# Fitting a nanobody to a GNAT family acetyltransferase

A surface that mixes charged and nonpolar groups poses a chemical problem: a binder must cover the greasy parts without stripping water from charges it cannot pair. The site on this Roseobacteraceae acetyltransferase, a largely helical patch bordered by loops, was such a surface. All structures were computed, and each mutation's effect was inferred from a prediction rather than measured.

Target sequence: MIRDATFVDWPAVDRMARQFRDSAAPWIAYEPARFRRTFDALVVQEHGCALMLENGKGILMAIALPSPFSGELVAQEIMWWIEPEARGRGREMLDAYETWARAIGAMRCGVTCLDDRTANLFARRGYERAELAYRVY

Starting nanobody, numbered sequentially along its chain: QVQLVESGGGLVQAGGSLRLSCTASGRTSSIRAIAWFRQAPGKEREFLATVLYRDDKTYYMDSVKGRFTISRDKGKNTVYLQMDSLKPEDTAVYYCTAYSEENILGNYWGQGTQVTVSS

In silico complex, binder last:
Amino acid sequence: MIRDATFVDWPAVDRMARQFRDSAAPWIAYEPARFRRTFDALVVQEHGCALMLENGKGILMAIALPSPFSGELVAQEIMWWIEPEARGRGREMLDAYETWARAIGAMRCGVTCLDDRTANLFARRGYERAELAYRVY
Amino acid sequence: QVQLVESGGGLVQAGGSLRLSCTASGRTSSIRAIAWFRQAPGKEREFLATVLYRDDKTYYMDSVKGRFTISRDKGKNTVYLQMDSLKPEDTAVYYCTAYSEENILGNYWGQGTQVTVSS
Repeated sequence: MIRDATFVDWPAVDRMARQFRDSAAPWIAYEPARFRRTFDALVVQEHGCALMLENGKGILMAIALPSPFSGELVAQEIMWWIEPEARGRGREMLDAYETWARAIGAMRCGVTCLDDRTANLFARRGYERAELAYRVY
Repeated sequence: QVQLVESGGGLVQAGGSLRLSCTASGRTSSIRAIAWFRQAPGKEREFLATVLYRDDKTYYMDSVKGRFTISRDKGKNTVYLQMDSLKPEDTAVYYCTAYSEENILGNYWGQGTQVTVSS
């Protein structure tokens, strides 16, 4: 069962954000107080999305923003993490995310891949590769 | 753009009650939730309770559930925290914070109100 996250879910979200950071790049700074503010805002905002597995072992966070080109609403996943004992529940979470995006009128619903396994999952689900993101510092 | 003022703190004996108030002013129509946090000396600020403006649903930390009640007076732009069965461990500075639709990265905080629970 997928449910909306609430403010009391923060300890689980903090744990999963740290796991997500470790998986992506251990050099990325993680400031729990800052991330808490982001999480809380997405819980309460009309164009924010924070979805939780009922066992607290999966989180998907997303936001919808106007496209700079058209002004149309575009949904984009910010963080999606499922702990190992809840693997196999990814389809449920994506279904809920896509349902939310349609309900708020987003014209597109995007996700970000961490690795090739995840990219293959999205491709099988019908997502198309839209871009590669690069960063220098 | 949103100002918050807490009131109602003070000294109370264990087992007693207090009601805290958080009054919002400024661009209050953008507020989507008010939450209460507290910070004891030497500890991190901890979440206590929140009320969502869209449906008035409330959520509580387990440590205060059943003892604390958050409620909202829409006409006064005020959110209350009723604190019953107070314990010395509840001694802290209590803060309210607002989450607004116009500023997804920012919270608005009050100055805080001291609650001291004596044995």

In the starting model, the nanobody's framework, CDR1 and CDR2 met the target's Thr6, Phe7, Val8, Arg36 and Val44. Its CDR3 also reached the target's Arg34, Arg37, Asp40, Gln45 and Glu46.

## Serine in place of Arg54

The binder was altered by serine in place of Arg54, in CDR2, and its predicted grip loosened. The arginine had only grazed the target's Val43 and Val44, yet the variant could not be placed reliably. Such light contact did not explain the loss, and the starting design was kept.

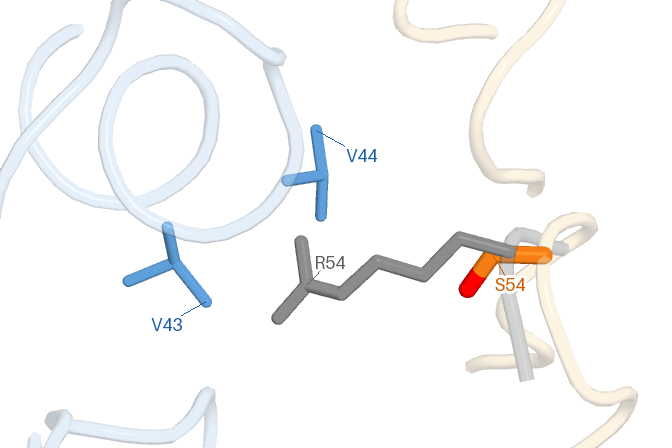
Serine in place of Arg54 near the target's Val43 and Val44, with the old side chain gray, the new one orange and target residues blue. These views use one predicted model apiece and draw its polar contacts as dashes; only those that persist from model to model count as bonds in the text.

## Phenylalanine in place of Ala35

Phenylalanine in place of Ala35, in CDR1, rendered the binder less sticky in the prediction. The alanine's methyl group had rested against the target's Phe7, whereas the variant found no dependable orientation. The ring probably lacked room, and alanine stayed.

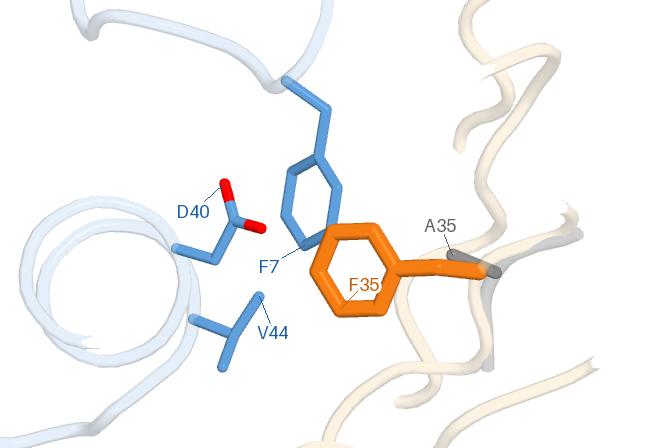
Phenylalanine in place of Ala35, overlaid on the earlier pose, with the target's Phe7, Asp40 and Val44.

## Glutamate in place of Asn107

For predicted binding, glutamate in place of Asn107, in CDR3, was beneficial. Both residues lay against the target's Arg37, but glutamate added a salt bridge to its Arg34. A negative charge plausibly suited these neighboring arginines. This variant became the best design so far.

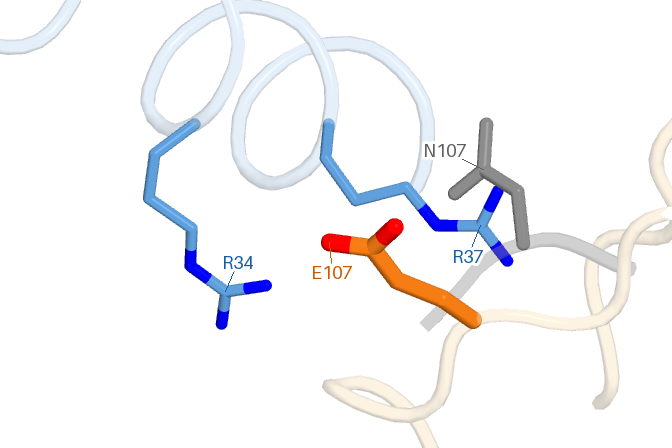
Glutamate in place of Asn107, with the target's Arg34 and Arg37.

## Threonine in place of Leu105

When threonine was introduced in place of Leu105, in CDR3, the modelled complex was tighter. The backbone hydrogen bond to the target's Arg34 persisted, while the binder's Glu101 gained packing against the target's Gln45 and Glu46. The benefit may therefore have come indirectly, through the loop's position. Threonine was carried forward.

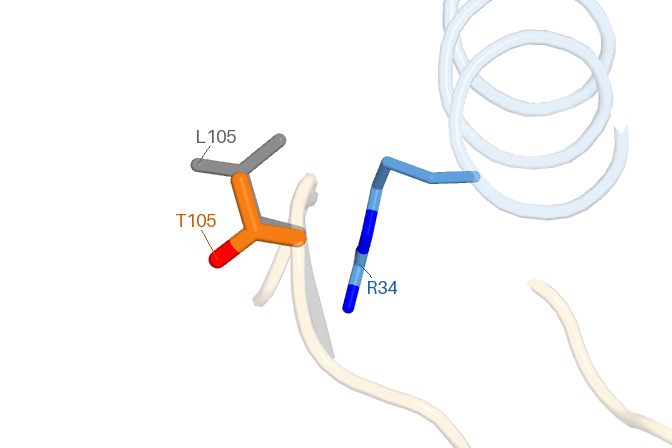
Threonine in place of Leu105, with the target's Arg34.

## Proline in place of Glu107

Against the best design so far, proline in place of Glu107 was predicted to make a poorer binder. The salt bridge to the target's Arg34 vanished, and contact with its Arg37 became faint. This supported a role for the charge, although proline also restricts the backbone. Glutamate was retained.

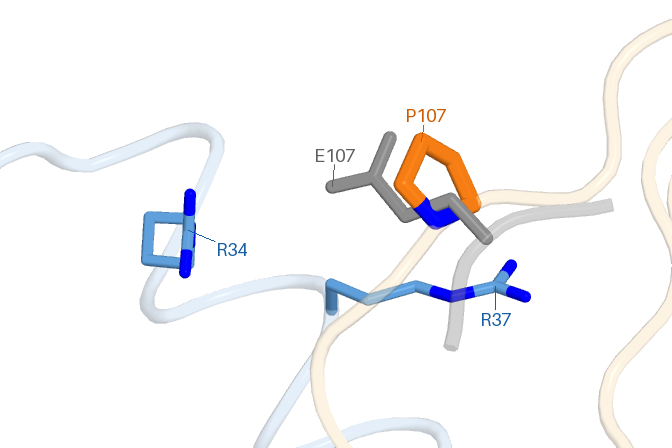
Proline in place of Glu107, with the target's Arg34 and Arg37.

## Alanine in place of Glu101

With alanine in place of Glu101, in CDR3, the predicted grip stayed about the same. Glutamate had packed against the target's Gln45 and Glu46 and hydrogen-bonded to the backbone of its Glu46 and His47; alanine merely brushed Gln45. Relief of repulsion from the target's Glu46 perhaps offset those losses. The mutation was not adopted here.

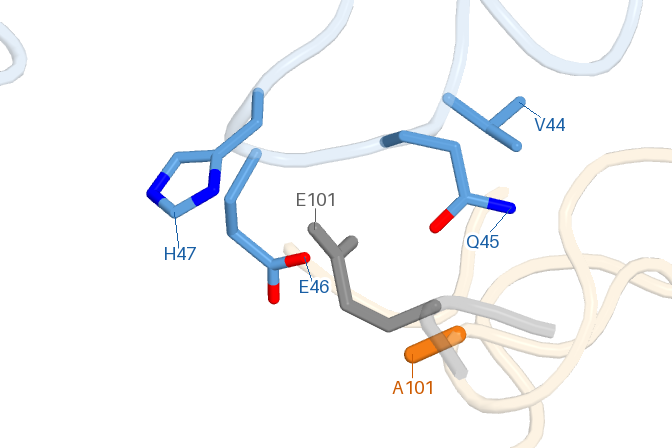
Alanine in place of Glu101, with the target's Val44, Gln45, Glu46 and His47.

## Alanine in place of Glu101, phenylalanine in place of Thr105, valine in place of Tyr108

Together, alanine in place of Glu101, phenylalanine in place of Thr105 and valine in place of Tyr108 rendered the binder far stickier in the model. Phenylalanine kept the backbone bond to the target's Arg34 and added packing against its Thr38, Ala41, Leu42 and Ile63, a mostly nonpolar patch suited to an aromatic ring. Alanine again gave up glutamate's contacts, while the binder's Arg32 gained a salt bridge to the target's Glu46. Valine, like tyrosine, only skimmed the target's Arg37.

The ring offered a plausible explanation, but this variant could not apportion the credit. All three mutations were carried forward.

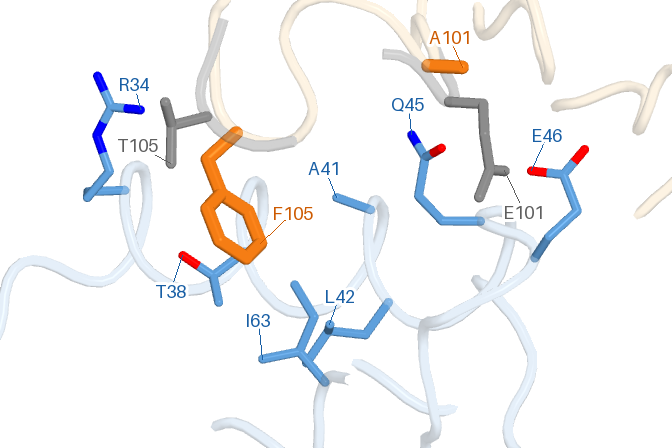
Phenylalanine in place of Thr105 and alanine in place of Glu101, with the target's Arg34, Thr38, Ala41, Leu42, Gln45, Glu46 and Ile63.

## Glutamine in place of Leu52, tryptophan in place of Ser100, tyrosine in place of Ile104

The combination of glutamine in place of Leu52, tryptophan in place of Ser100 and tyrosine in place of Ile104 was detrimental to predicted binding. In CDR2, residue 52 traded the target's Phe7 for Val44. In CDR3, tryptophan preserved the backbone bond to the target's Gln45, and tyrosine spread from Gln45 onto Ala41, Leu42 and Ile63. Meanwhile, the binder's Phe105 lost the target's Thr38, Ala41 and Leu42. The two rings may have competed for one patch, although no mutation was isolated. None was kept.

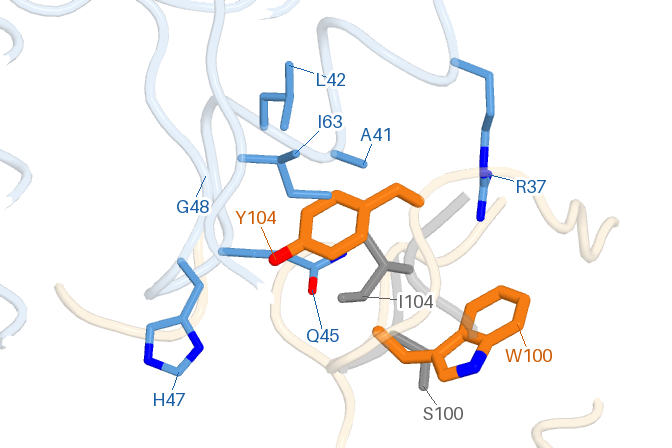
Tyrosine in place of Ile104 and tryptophan in place of Ser100, with the target's Arg37, Ala41, Leu42, Gln45, His47, Gly48 and Ile63.

## Threonine in place of Ser100

When threonine alone was introduced in place of Ser100, the computed complex was weaker. The backbone bond to the target's Gln45 survived, and the binder's Ile104 even gained contact with the target's Ile63. The contacts thus left the decline unexplained. Serine stayed.

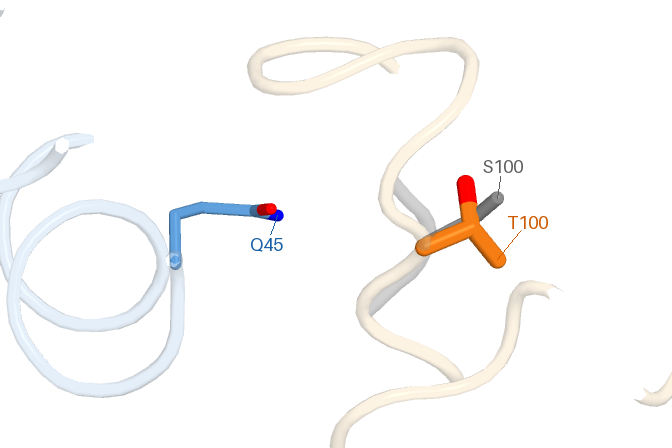
Threonine in place of Ser100, with the target's Gln45.

## Serine in place of Arg54, threonine in place of Ser100, aspartate in place of Ile104

Serine in place of Arg54, threonine in place of Ser100 and aspartate in place of Ile104 were predicted to leave a far poorer binder. Threonine kept the backbone bond to the target's Gln45, but aspartate lost isoleucine's packing there, and residue 54 made no lasting contact. The first two mutations had each been unfavorable alone, so aspartate's share was uncertain. All were discarded.

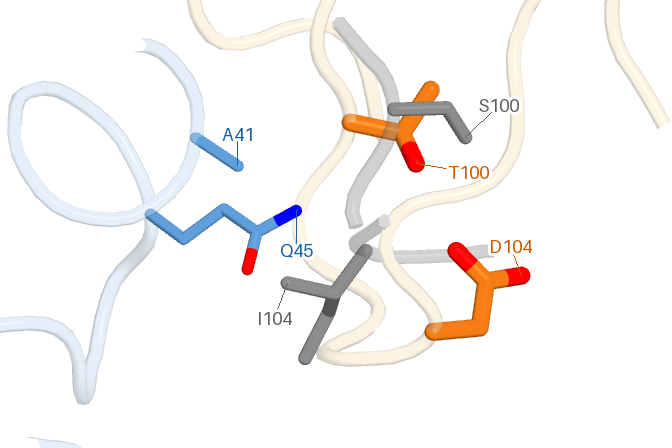
Threonine in place of Ser100 and aspartate in place of Ile104, with the target's Ala41 and Gln45.

## Valine in place of Ile104, glutamine in place of Phe105, isoleucine in place of Val108

The binder received valine in place of Ile104, glutamine in place of Phe105 and isoleucine in place of Val108, and its predicted grip loosened greatly. Residue 104 left the target's Gln45, and residue 105 lost its backbone bond and nonpolar packing; both now only grazed the target's Arg34. Residue 108 remained marginal. Losing the ring was a likely contributor, though not separately tested here. The set was dropped.

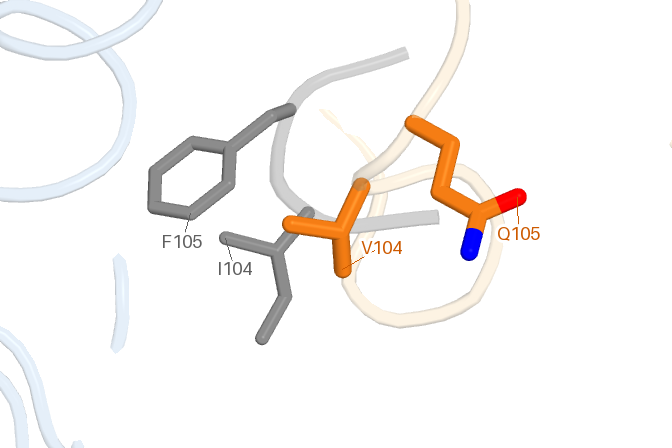
Glutamine in place of Phe105 and valine in place of Ile104, with the old binder overlaid on the new pose.

## Aspartate in place of Glu102

Aspartate in place of Glu102, in CDR3, rendered the modelled binder about as sticky as before. Neither residue touched the target consistently, so shortening the side chain while keeping its charge probably mattered little. Glutamate remained.

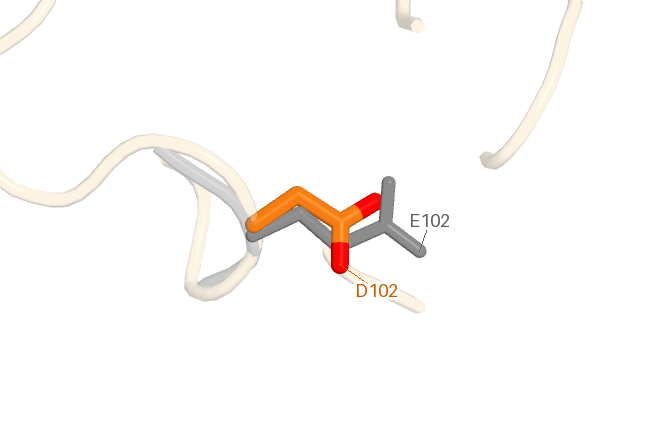
Aspartate in place of Glu102.

## Aspartate in place of Phe105

For predicted binding, aspartate in place of Phe105 was highly detrimental. The position lost all its steady contacts, and the neighboring Ile104 came away from the target's Gln45. A carboxylate is costly to remove from water and presumably could not replace a ring on the nonpolar patch. This single mutation supported the importance of Phe105, which was kept.

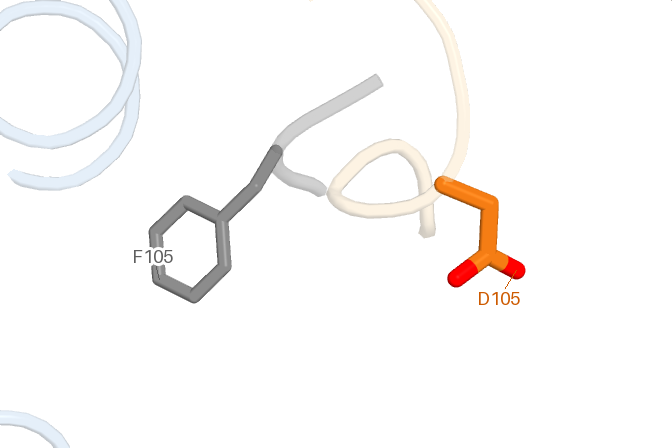
Aspartate in place of Phe105, with the old binder overlaid on the new pose.

## Valine in place of Ala35

When valine was introduced in place of Ala35, the predicted complex was much weaker. Alanine by now only brushed the target's Phe7, yet valine, like phenylalanine earlier, left the binder without a reliable placement. Both results suggested little room at this position, whether against the target or within the nanobody. Alanine was retained.

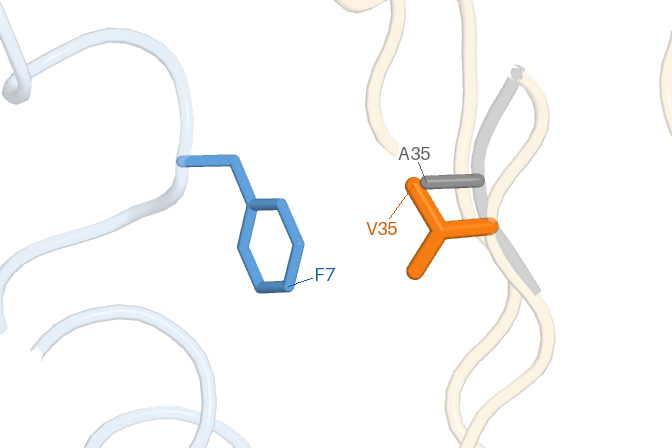
Valine in place of Ala35, with the target's Phe7.

## Aspartate in place of Gly106

Aspartate in place of Gly106, in CDR3, was predicted to make a poorer binder than the best design so far. The backbone bond to the target's Arg37 held, but the binder's Phe105 shifted from the target's Thr38, Ala41 and Leu42 toward Arg34. Glycine's flexibility may have allowed the adjacent ring to seat properly, and glycine stayed.

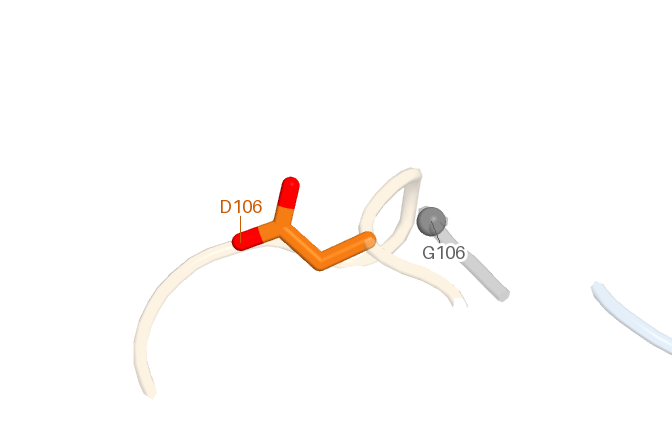
Aspartate in place of Gly106.

## The final design and the target's preferences

The best design overall carried Ala101, Phe105, Glu107 and Val108. It was predicted to bind far better than the starting nanobody, with moderate confidence in its interface.

Final sequence: QVQLVESGGGLVQAGGSLRLSCTASGRTSSIRAIAWFRQAPGKEREFLATVLYRDDKTYYMDSVKGRFTISRDKGKNTVYLQMDSLKPEDTAVYYCTAYSAENIFGEVWGQGTQVTVSS

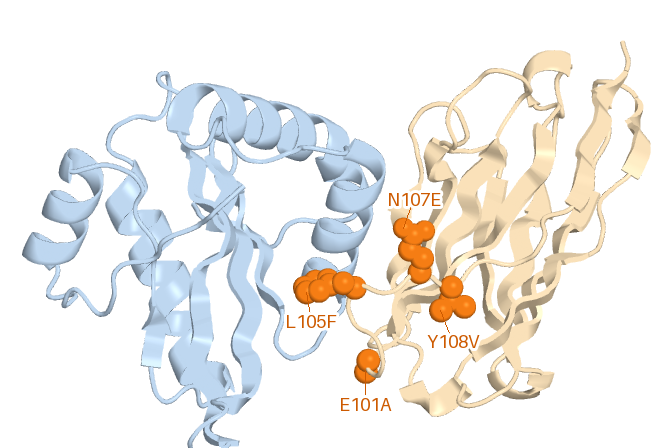
The final complex, with the target pale blue, the binder pale orange and side chains that differ from the start shown as orange spheres.

The predictions favored an aromatic ring at binder position 105, covering the target's Thr38, Ala41, Leu42 and Ile63, with isoleucine and glycine on either side. They favored glutamate at 107 near the target's arginines, although the final model retained its packing on Arg37 without the earlier salt bridge.

The binder's Tyr99, never varied, packed against the target's Phe7, Arg37 and Val44 and hydrogen-bonded to Asp40. The binder's Phe47, Thr50 and Leu52 also met that Phe7, and its Arg32 paired with the target's Glu46. Backbone bonds tied CDR3 to the target's Arg34, Arg37 and Gln45.

Binder positions 101 and 102 tolerated the substitutions tried. The predictions argued against enlarging Ala35 or Ser100, shortening Arg54, placing proline at 107 or putting aspartate at 105 or 106. Above all, they favored keeping Phe105 seated on the target's nonpolar patch.